Designing a minibinder against a MarR family transcriptional regulator

The target is a DNA-binding MarR family transcriptional regulator from Actinomycetes, or possibly one domain of it.

Target sequence: MPWRASICAYNHRVSAATDSTSHAIARVARLHRAAAERLLRRAGLHAGQELLMMLLWERGALPQGELIEQLGLDASTVTRMVQRLEQAGFVRRSRSSADRRAVIVEPTAAARALREQVGELWQELERLTLAGLAPEECAELVRLLAAVERNLSGQA

Starting binder sequence: MDDYIYGSMFIFARLYAEAKSEEDFRAIEELEREFRRIKENPSEEGFRELERKMFELLRRIRQ

Structure prediction before any mutation:
């Protein structure tokens, strides 16, 4: 017996908003992610490239083999990511003088500016997400999301 | 500190997108708790350690 058939006599007590909560959560999550990815693309980054750049920002120049290992991706995928970032001016490649088979990947000066742009993109995403909401509505949204999170995680 | 918070959010987004098992989600939840603690008393050392753990988990999920 489907739960909707069992709820037929119950429908007067369940609002349409309640029936759509799961859909709203799923749709908002997808839209928020898509907005974040659009902002990253505006800065010149495709999905996944930001994690490669984060490693370089933290660690500096790294052998490409280390990037492959740290990211847990296959070598051809990382090679293409590095090539695209080099074409965009965010990294440069060179050979190690100690081991000519080792390709060293180094962030450029443009990569430092990119780091700041990426930080600003999250602030912009926050403003887009909350646009049109009063400050008290933003606070209420955060509180309600925390409550839903607790319900779904089974902890306080 | 905002840079570290936003960096963490990128890695979390990737972890959630690629997680496959209940064990993966429990591991992410532990990192989420650590993230909340660090935000209450921010330090570069705390965020760097969290970031290391998040990349370790990502590698495990991708294996």

All structures and binding effects described here are computed predictions, not laboratory measurements.

1. As a result of Y4->H + I11->W + R36->H, predicted affinity decreases sharply against the parent sequence (the best design so far, here the starting one). In the parent, binder Y4 grazes target E58, binder I11 rests against target M54, and binder R36 forms a salt bridge with target E149. The variant cannot be placed reliably on the target. Tryptophan may be too bulky and histidine is a poor salt-bridge partner, but the changes cannot be judged separately. All are dropped.

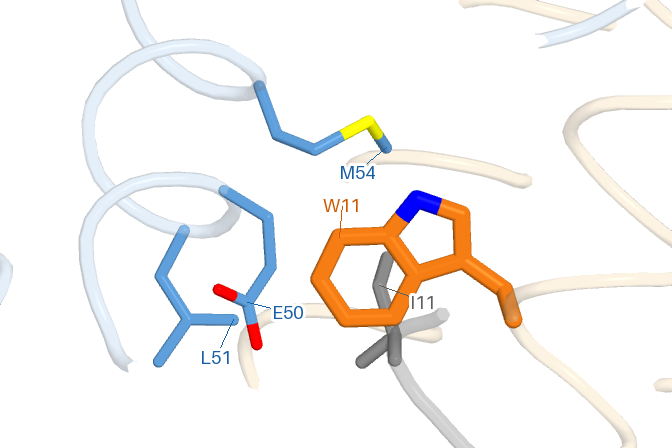
Binder change I11->W near target E50, L51 and M54, with the old side chain in gray, the new one in orange and target residues in blue. Each close-up shows one of several predicted models, with close polar atoms joined by dashes; a bond that most other predictions lack is treated as absent in the text.

2. Now, when it comes to Y6->K + F10->Y + I11->L, predicted binding gets much worse, with no dependable bound structure. In the parent, binder Y6 lies across target G119, W122 and Q123, and binder F10 sits among target L40, E50, V118 and W122. Lysine removes a ring, tyrosine brings a hydroxyl into largely nonpolar surroundings, and leucine reshapes the contact with target M54. Any of these could matter, and the parent stays.

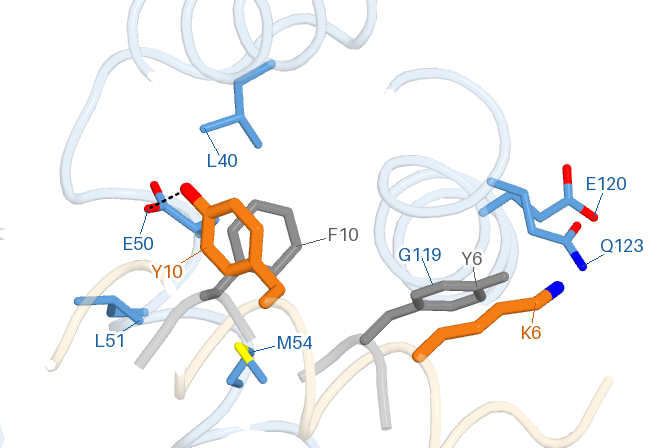
Binder changes F10->Y and Y6->K, with target L40, E50, M54, G119 and Q123.

3. F10->I + R36->L on the binder: predicted binding down against the parent sequence. Binder I10 touches target E50 and M54 but loses L40, V118 and W122, suggesting that a short, branched side chain cannot fill this site. Binder L36 lies against target E149 and R150 without a charge to offer, although binder K39 takes over the salt bridge to E149. Neither change is kept.

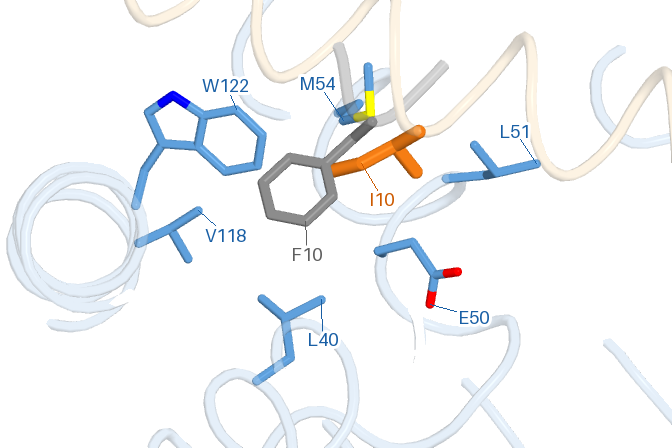
Binder change F10->I among target L40, E50, M54, V118 and W122.

4. The modelled interface after G7->F + E29->R + R59->K is plausibly more stable. Binder G7 only brushes target M54, whereas F7 fits against target M54, W57, R115 and V118, apparently filling vacant space. The charge reversal at binder position 29 brings a salt bridge to target E149 and a hydrogen bond to target S153. Binder K59 gives up the arginine's hydrogen bonds to target Q70 and settles beside target E69 and G72. The credit cannot be divided, and all three changes enter the parent sequence.

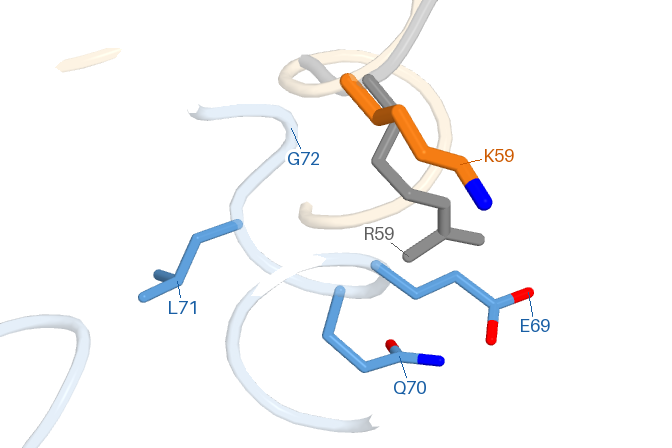
Binder change R59->K beside target E69, Q70, L71 and G72.

5. For the M9->R + K59->R variant, predicted affinity relative to the parent sequence falls steeply. Binder R9 still touches target W122, as methionine does, but puts a charge beside that ring. Binder R59 lies against target Q70 and G72, leaving E69 without regaining its original hydrogen bonds. Binder R29 also loses its salt bridge to target E149. These losses may contribute, though neither change is isolated, and both are discarded.

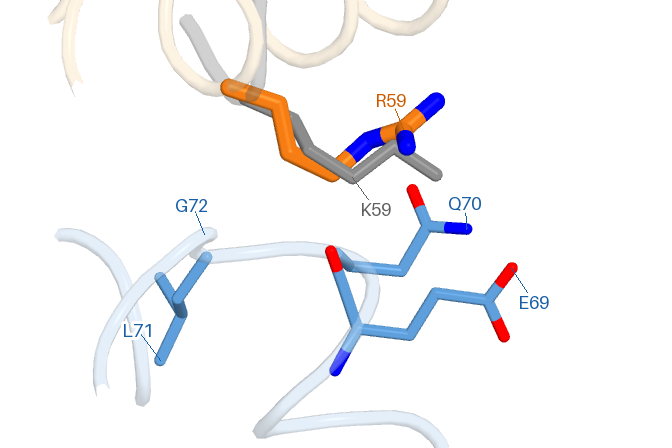
Binder change K59->R next to target E69, Q70 and G72.

6. Of the two, the parent sequence and the Y6->H + L58->G variant, the better predicted binder is the parent, which stays. Binder H6 still covers target G119, W122 and Q123 but lacks the tyrosine's hydrogen bond to Q123. Glycine at binder position 58 removes a faint contact with target L51. The whole binder shifts, and despite some new contacts, its D3 loses a salt bridge to target R115, its F10 leaves target M54, and its R14 leaves target L51.

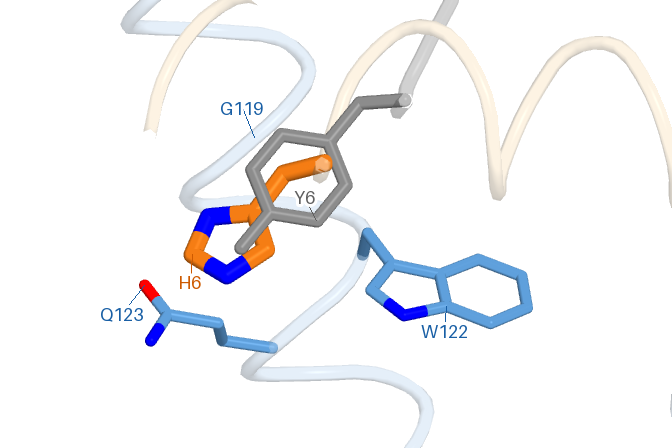
Binder change Y6->H against target G119, W122 and Q123.

7. As a result of A13->I, predicted affinity holds about level. Binder A13 has no lasting contact with the target, while I13 reaches target H32, R33, A36 and W122. However, neighboring contacts rearrange: binder Y6 trades target Q123 for V118, and binder F7 trades target R115 for E50. Gains and losses may cancel, so a larger side chain can touch more without helping overall. Alanine stays in the parent.

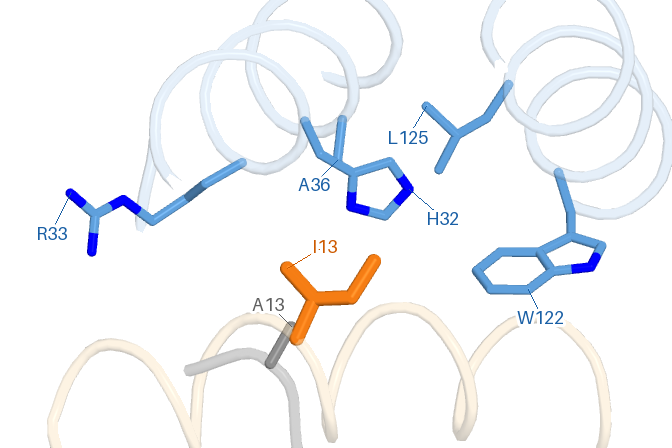
Binder change A13->I with target H32, R33, A36, W122 and L125.

8. Now, when it comes to L58->A, predicted binding gets far worse, and no convincing complex emerges. This change stands alone, so the effect belongs to binder position 58. Yet the leucine only skims target L51, which does not explain so large a loss. It may instead support the binder's own fold, holding the third helix in place. The leucine is retained.

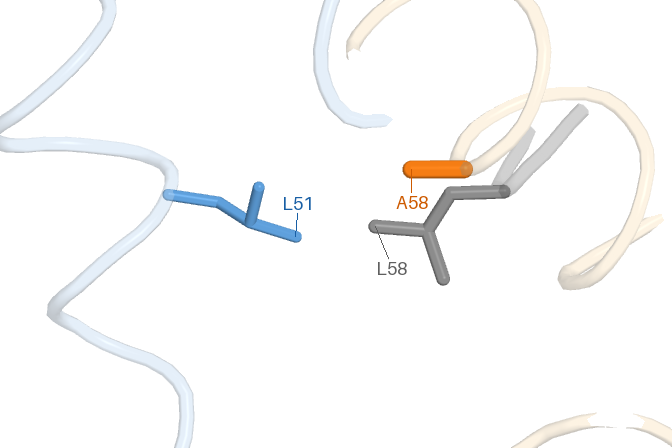
Binder change L58->A near target L51.

9. F7->I + E51->N + K59->N on the binder: predicted binding far down against the parent sequence. Binder I7 keeps target M54, W57 and R115 but no longer reaches V118. Binder N51 removes a like-charge pairing with target E58, along with most of that contact, and binder N59 hydrogen-bonds to the backbone of target E69 in place of the lysine's contacts. Binder R29 again loses its bridge to target E149. Any relief of repulsion seems to be outweighed, and the variant is set aside.

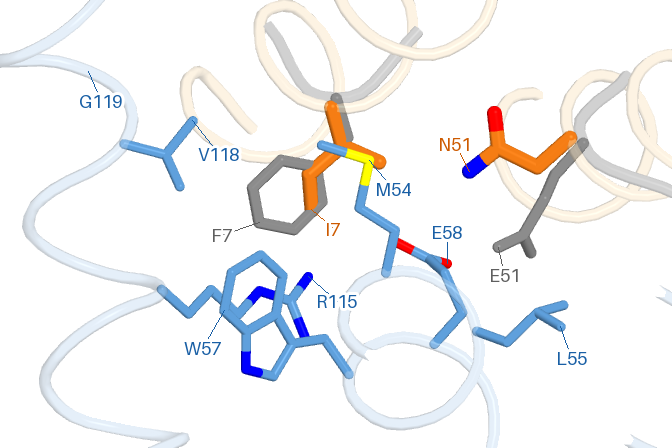
Binder changes F7->I and E51->N, with target M54, W57, E58, R115 and V118.

10. The modelled interface after R14->H is plausibly more stable. Binder R14 forms a salt bridge with target E50 and leans on target L51. H14 keeps the L51 contact and makes a hydrogen bond to E50 instead. A compact ring may fit here better than a long, flexible chain, so a salt bridge is not automatically the best option. An unfavorable approach between binder E32 and target E149 also disappears. H14 joins the parent sequence.

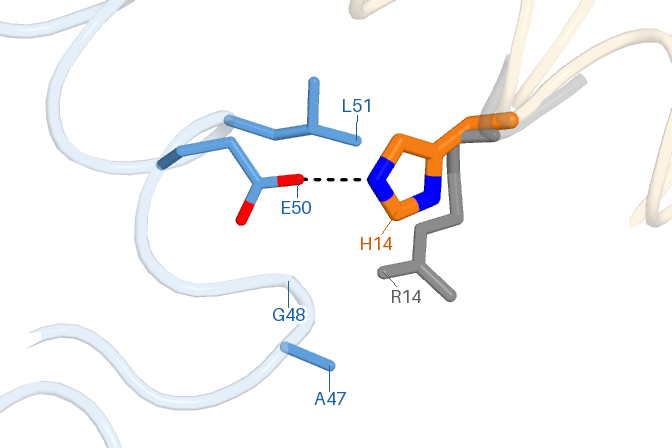
Binder change R14->H beside target A47, G48, E50 and L51.

11. For the D3->E variant, predicted affinity relative to the parent sequence stays roughly level. Both acids form a salt bridge with target R115, although the longer glutamate loses the aspartate's close packing against it. Side-chain length seems to matter little as long as the charges still pair. D3 remains.

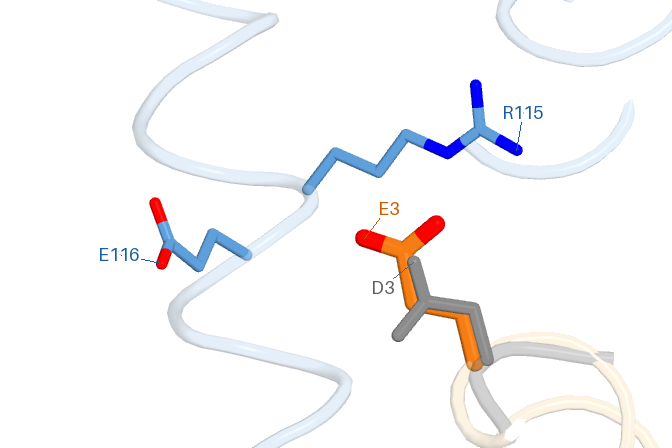
Binder change D3->E with target R115 and E116.

12. Of the two, the parent sequence and the R29->I + E56->M + L58->S variant, the better predicted binder is by far the parent, which stays. The variant has no trustworthy placement on the target. In the current parent, binder R29 rests against target S153, while binder E56 makes no consistent contact. Losing binder L58 is a likely cause, given that alanine there is so damaging by itself, but the other changes may contribute.

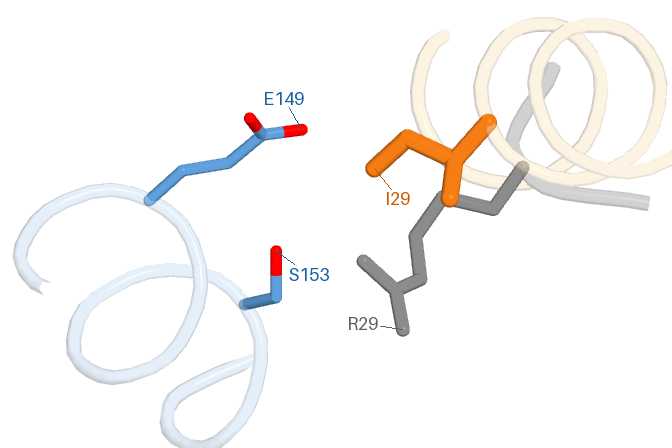
Binder change R29->I near target E149 and S153.

13. As a result of F10->Q + R29->Y, predicted affinity decreases. In the parent, binder F10 nestles among target L40, M54, V118, L121 and W122. Q10 only grazes target L40 and E50, as might be expected of a polar amide at a hydrophobic pocket. Binder Y29 also gives up the contact with target S153 and finds no replacement. Neither change carries forward.

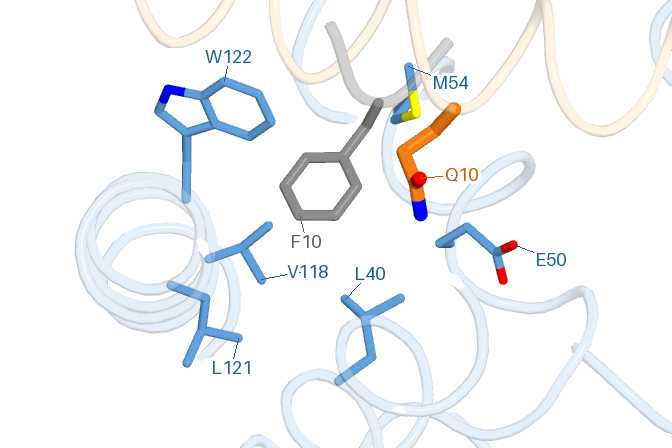
Binder change F10->Q among target L40, M54, V118, L121 and W122.

14. Now, when it comes to D3->E + F55->E + L58->M, predicted binding gets much worse, and the bound arrangement is uncertain. Binder E3 is tolerated alone, so suspicion falls on the other changes. Binder F55 covers target L51 and L55, a nonpolar patch ill suited to a carboxylate, and methionine may not reproduce the fit of binder L58. The parent is unchanged.

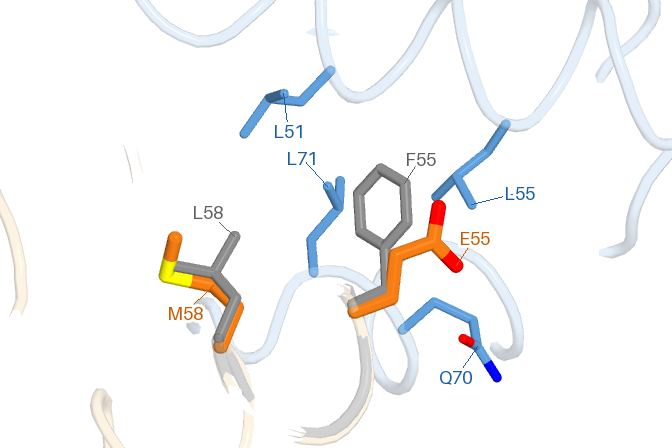
Binder changes F55->E and L58->M, laid onto the parent's pose, with target L51, L55, Q70 and L71.

15. Y6->T + R62->H on the binder: predicted binding down against the parent sequence. Binder T6 keeps target G119, W122 and the hydrogen bond to Q123, and adds one to the G119 backbone. Binder H62, like the arginine, hydrogen-bonds to the backbone of target L71 and touches G72 and L73. With so much preserved, the contacts explain little, although T6 offers less surface and binder F10 loses target V118. Both changes are dropped.

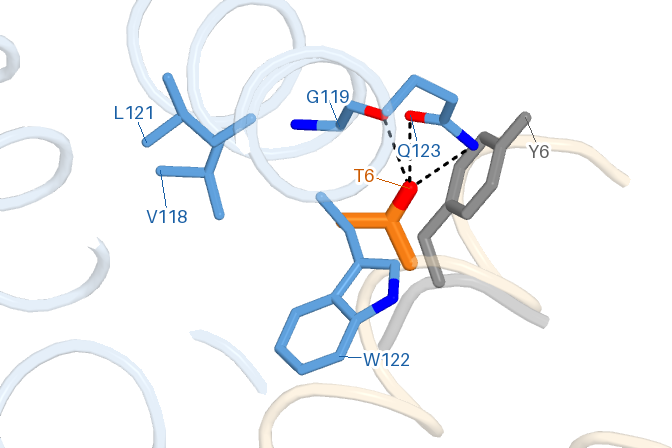
Binder change Y6->T against target G119, W122 and Q123.

16. The modelled interface after H14->K + R62->K is plausibly far less stable, with no credible binding mode. Lysine may be unable to match the fit of binder H14 against target E50 and L51, or the hold of binder R62 on the target's L71 to L73 stretch. Which matters more is unresolved, and the parent keeps both residues.

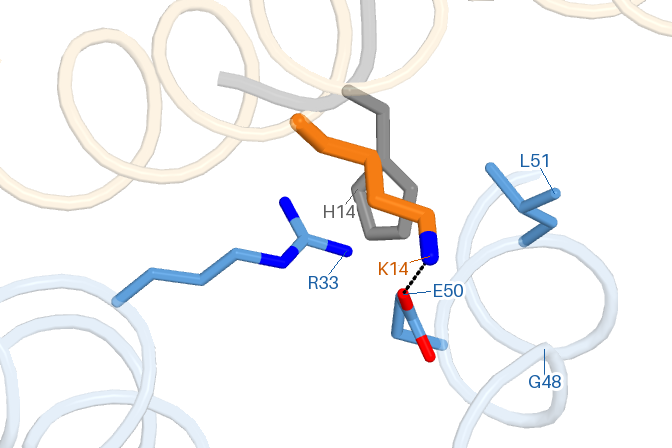
Binder change H14->K with target R33, G48, E50 and L51.

17. For the F10->M + R26->K variant, predicted affinity relative to the parent sequence stays about level. Binder M10 keeps target M54, V118 and W122 and gains E50, while losing L40 and L121. A long, flexible, nonpolar chain apparently can stand in for the ring. Binder K26 loses only a marginal contact with target A156. With no clear gain, the parent stays.

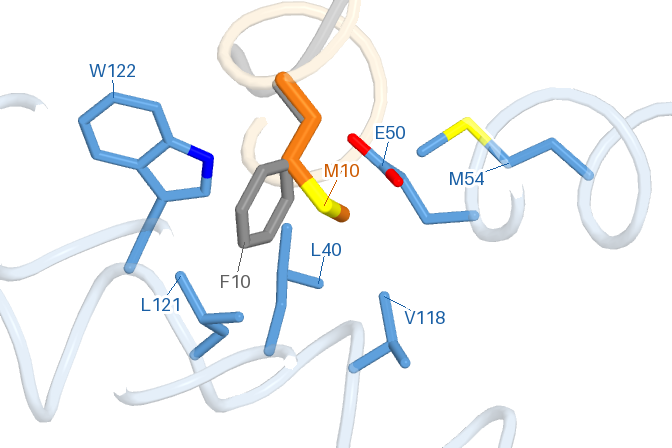
Binder change F10->M among target L40, E50, M54, V118, L121 and W122.

18. Of the two, the parent sequence and the M9->N + A13->L variant, the better predicted binder is the variant. Binder N9 preserves the contact with target W122. Binder L13 reaches target H32 and W122, which alanine does not, and binder H14 now also rests against target E50. Since isoleucine at position 13 brings no net gain, the benefit may depend on leucine's shape, on N9, or on both. Both changes are kept.

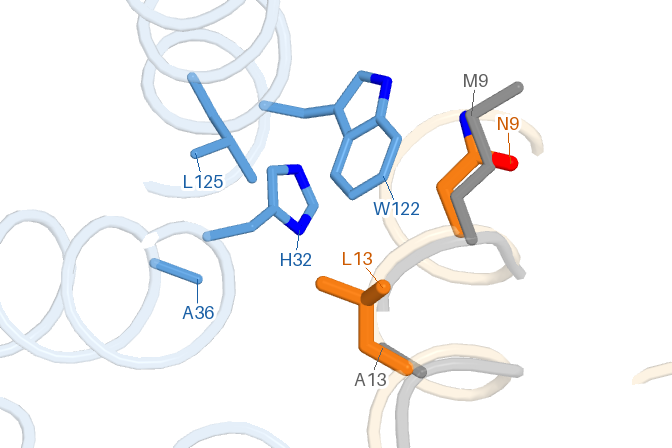
Binder changes A13->L and M9->N with target H32, A36, W122 and L125.

This last variant is the best overall, carrying G7->F + M9->N + A13->L + R14->H + E29->R + R59->K. It is predicted to bind far better than the starting design, and its interface is modelled with confidence.

Final binder sequence: MDDYIYFSNFIFLHLYAEAKSEEDFRAIRELEREFRRIKENPSEEGFRELERKMFELLKRIRQ

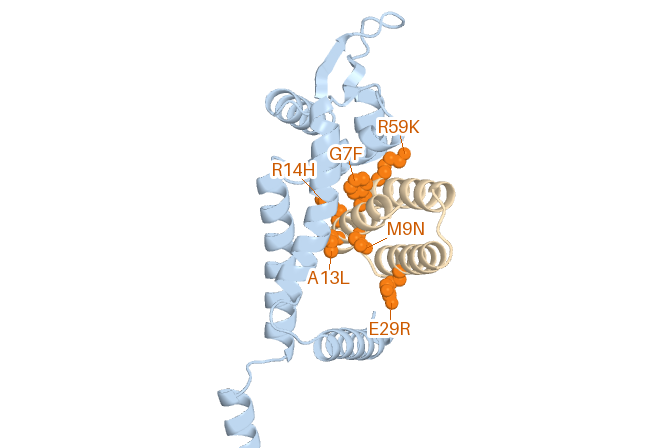
The final complex, with the target in pale blue, the binder in pale orange and the side chains that differ from the start as orange spheres.

The predictions favor a first binder helix that presents large, mostly nonpolar side chains to the target surface around M54, V118 and W122. Binder Y6, F7 and F10 carry this contact, supported by I11 and L13, and methionine appears tolerable at position 10. At binder position 14, histidine is favored over arginine for meeting target E50 and L51. On the third helix, the predictions favor F55 over the target's L51 and L55, R62 against its L71 to L73 stretch, and leucine at position 58, despite its slight contact.

Around this core, the favored design pairs opposite charges: binder D3 with target R115, binder R29 with target E149, binder R48 with target E58, and binder K59 with target E69. The predictions argue against replacing binder L58 and, less firmly because those changes come in groups, against polar or short branched residues at binder position 10, smaller residues at 6 and 7, a charge at 9 or 55, and lysine at 14 or 62.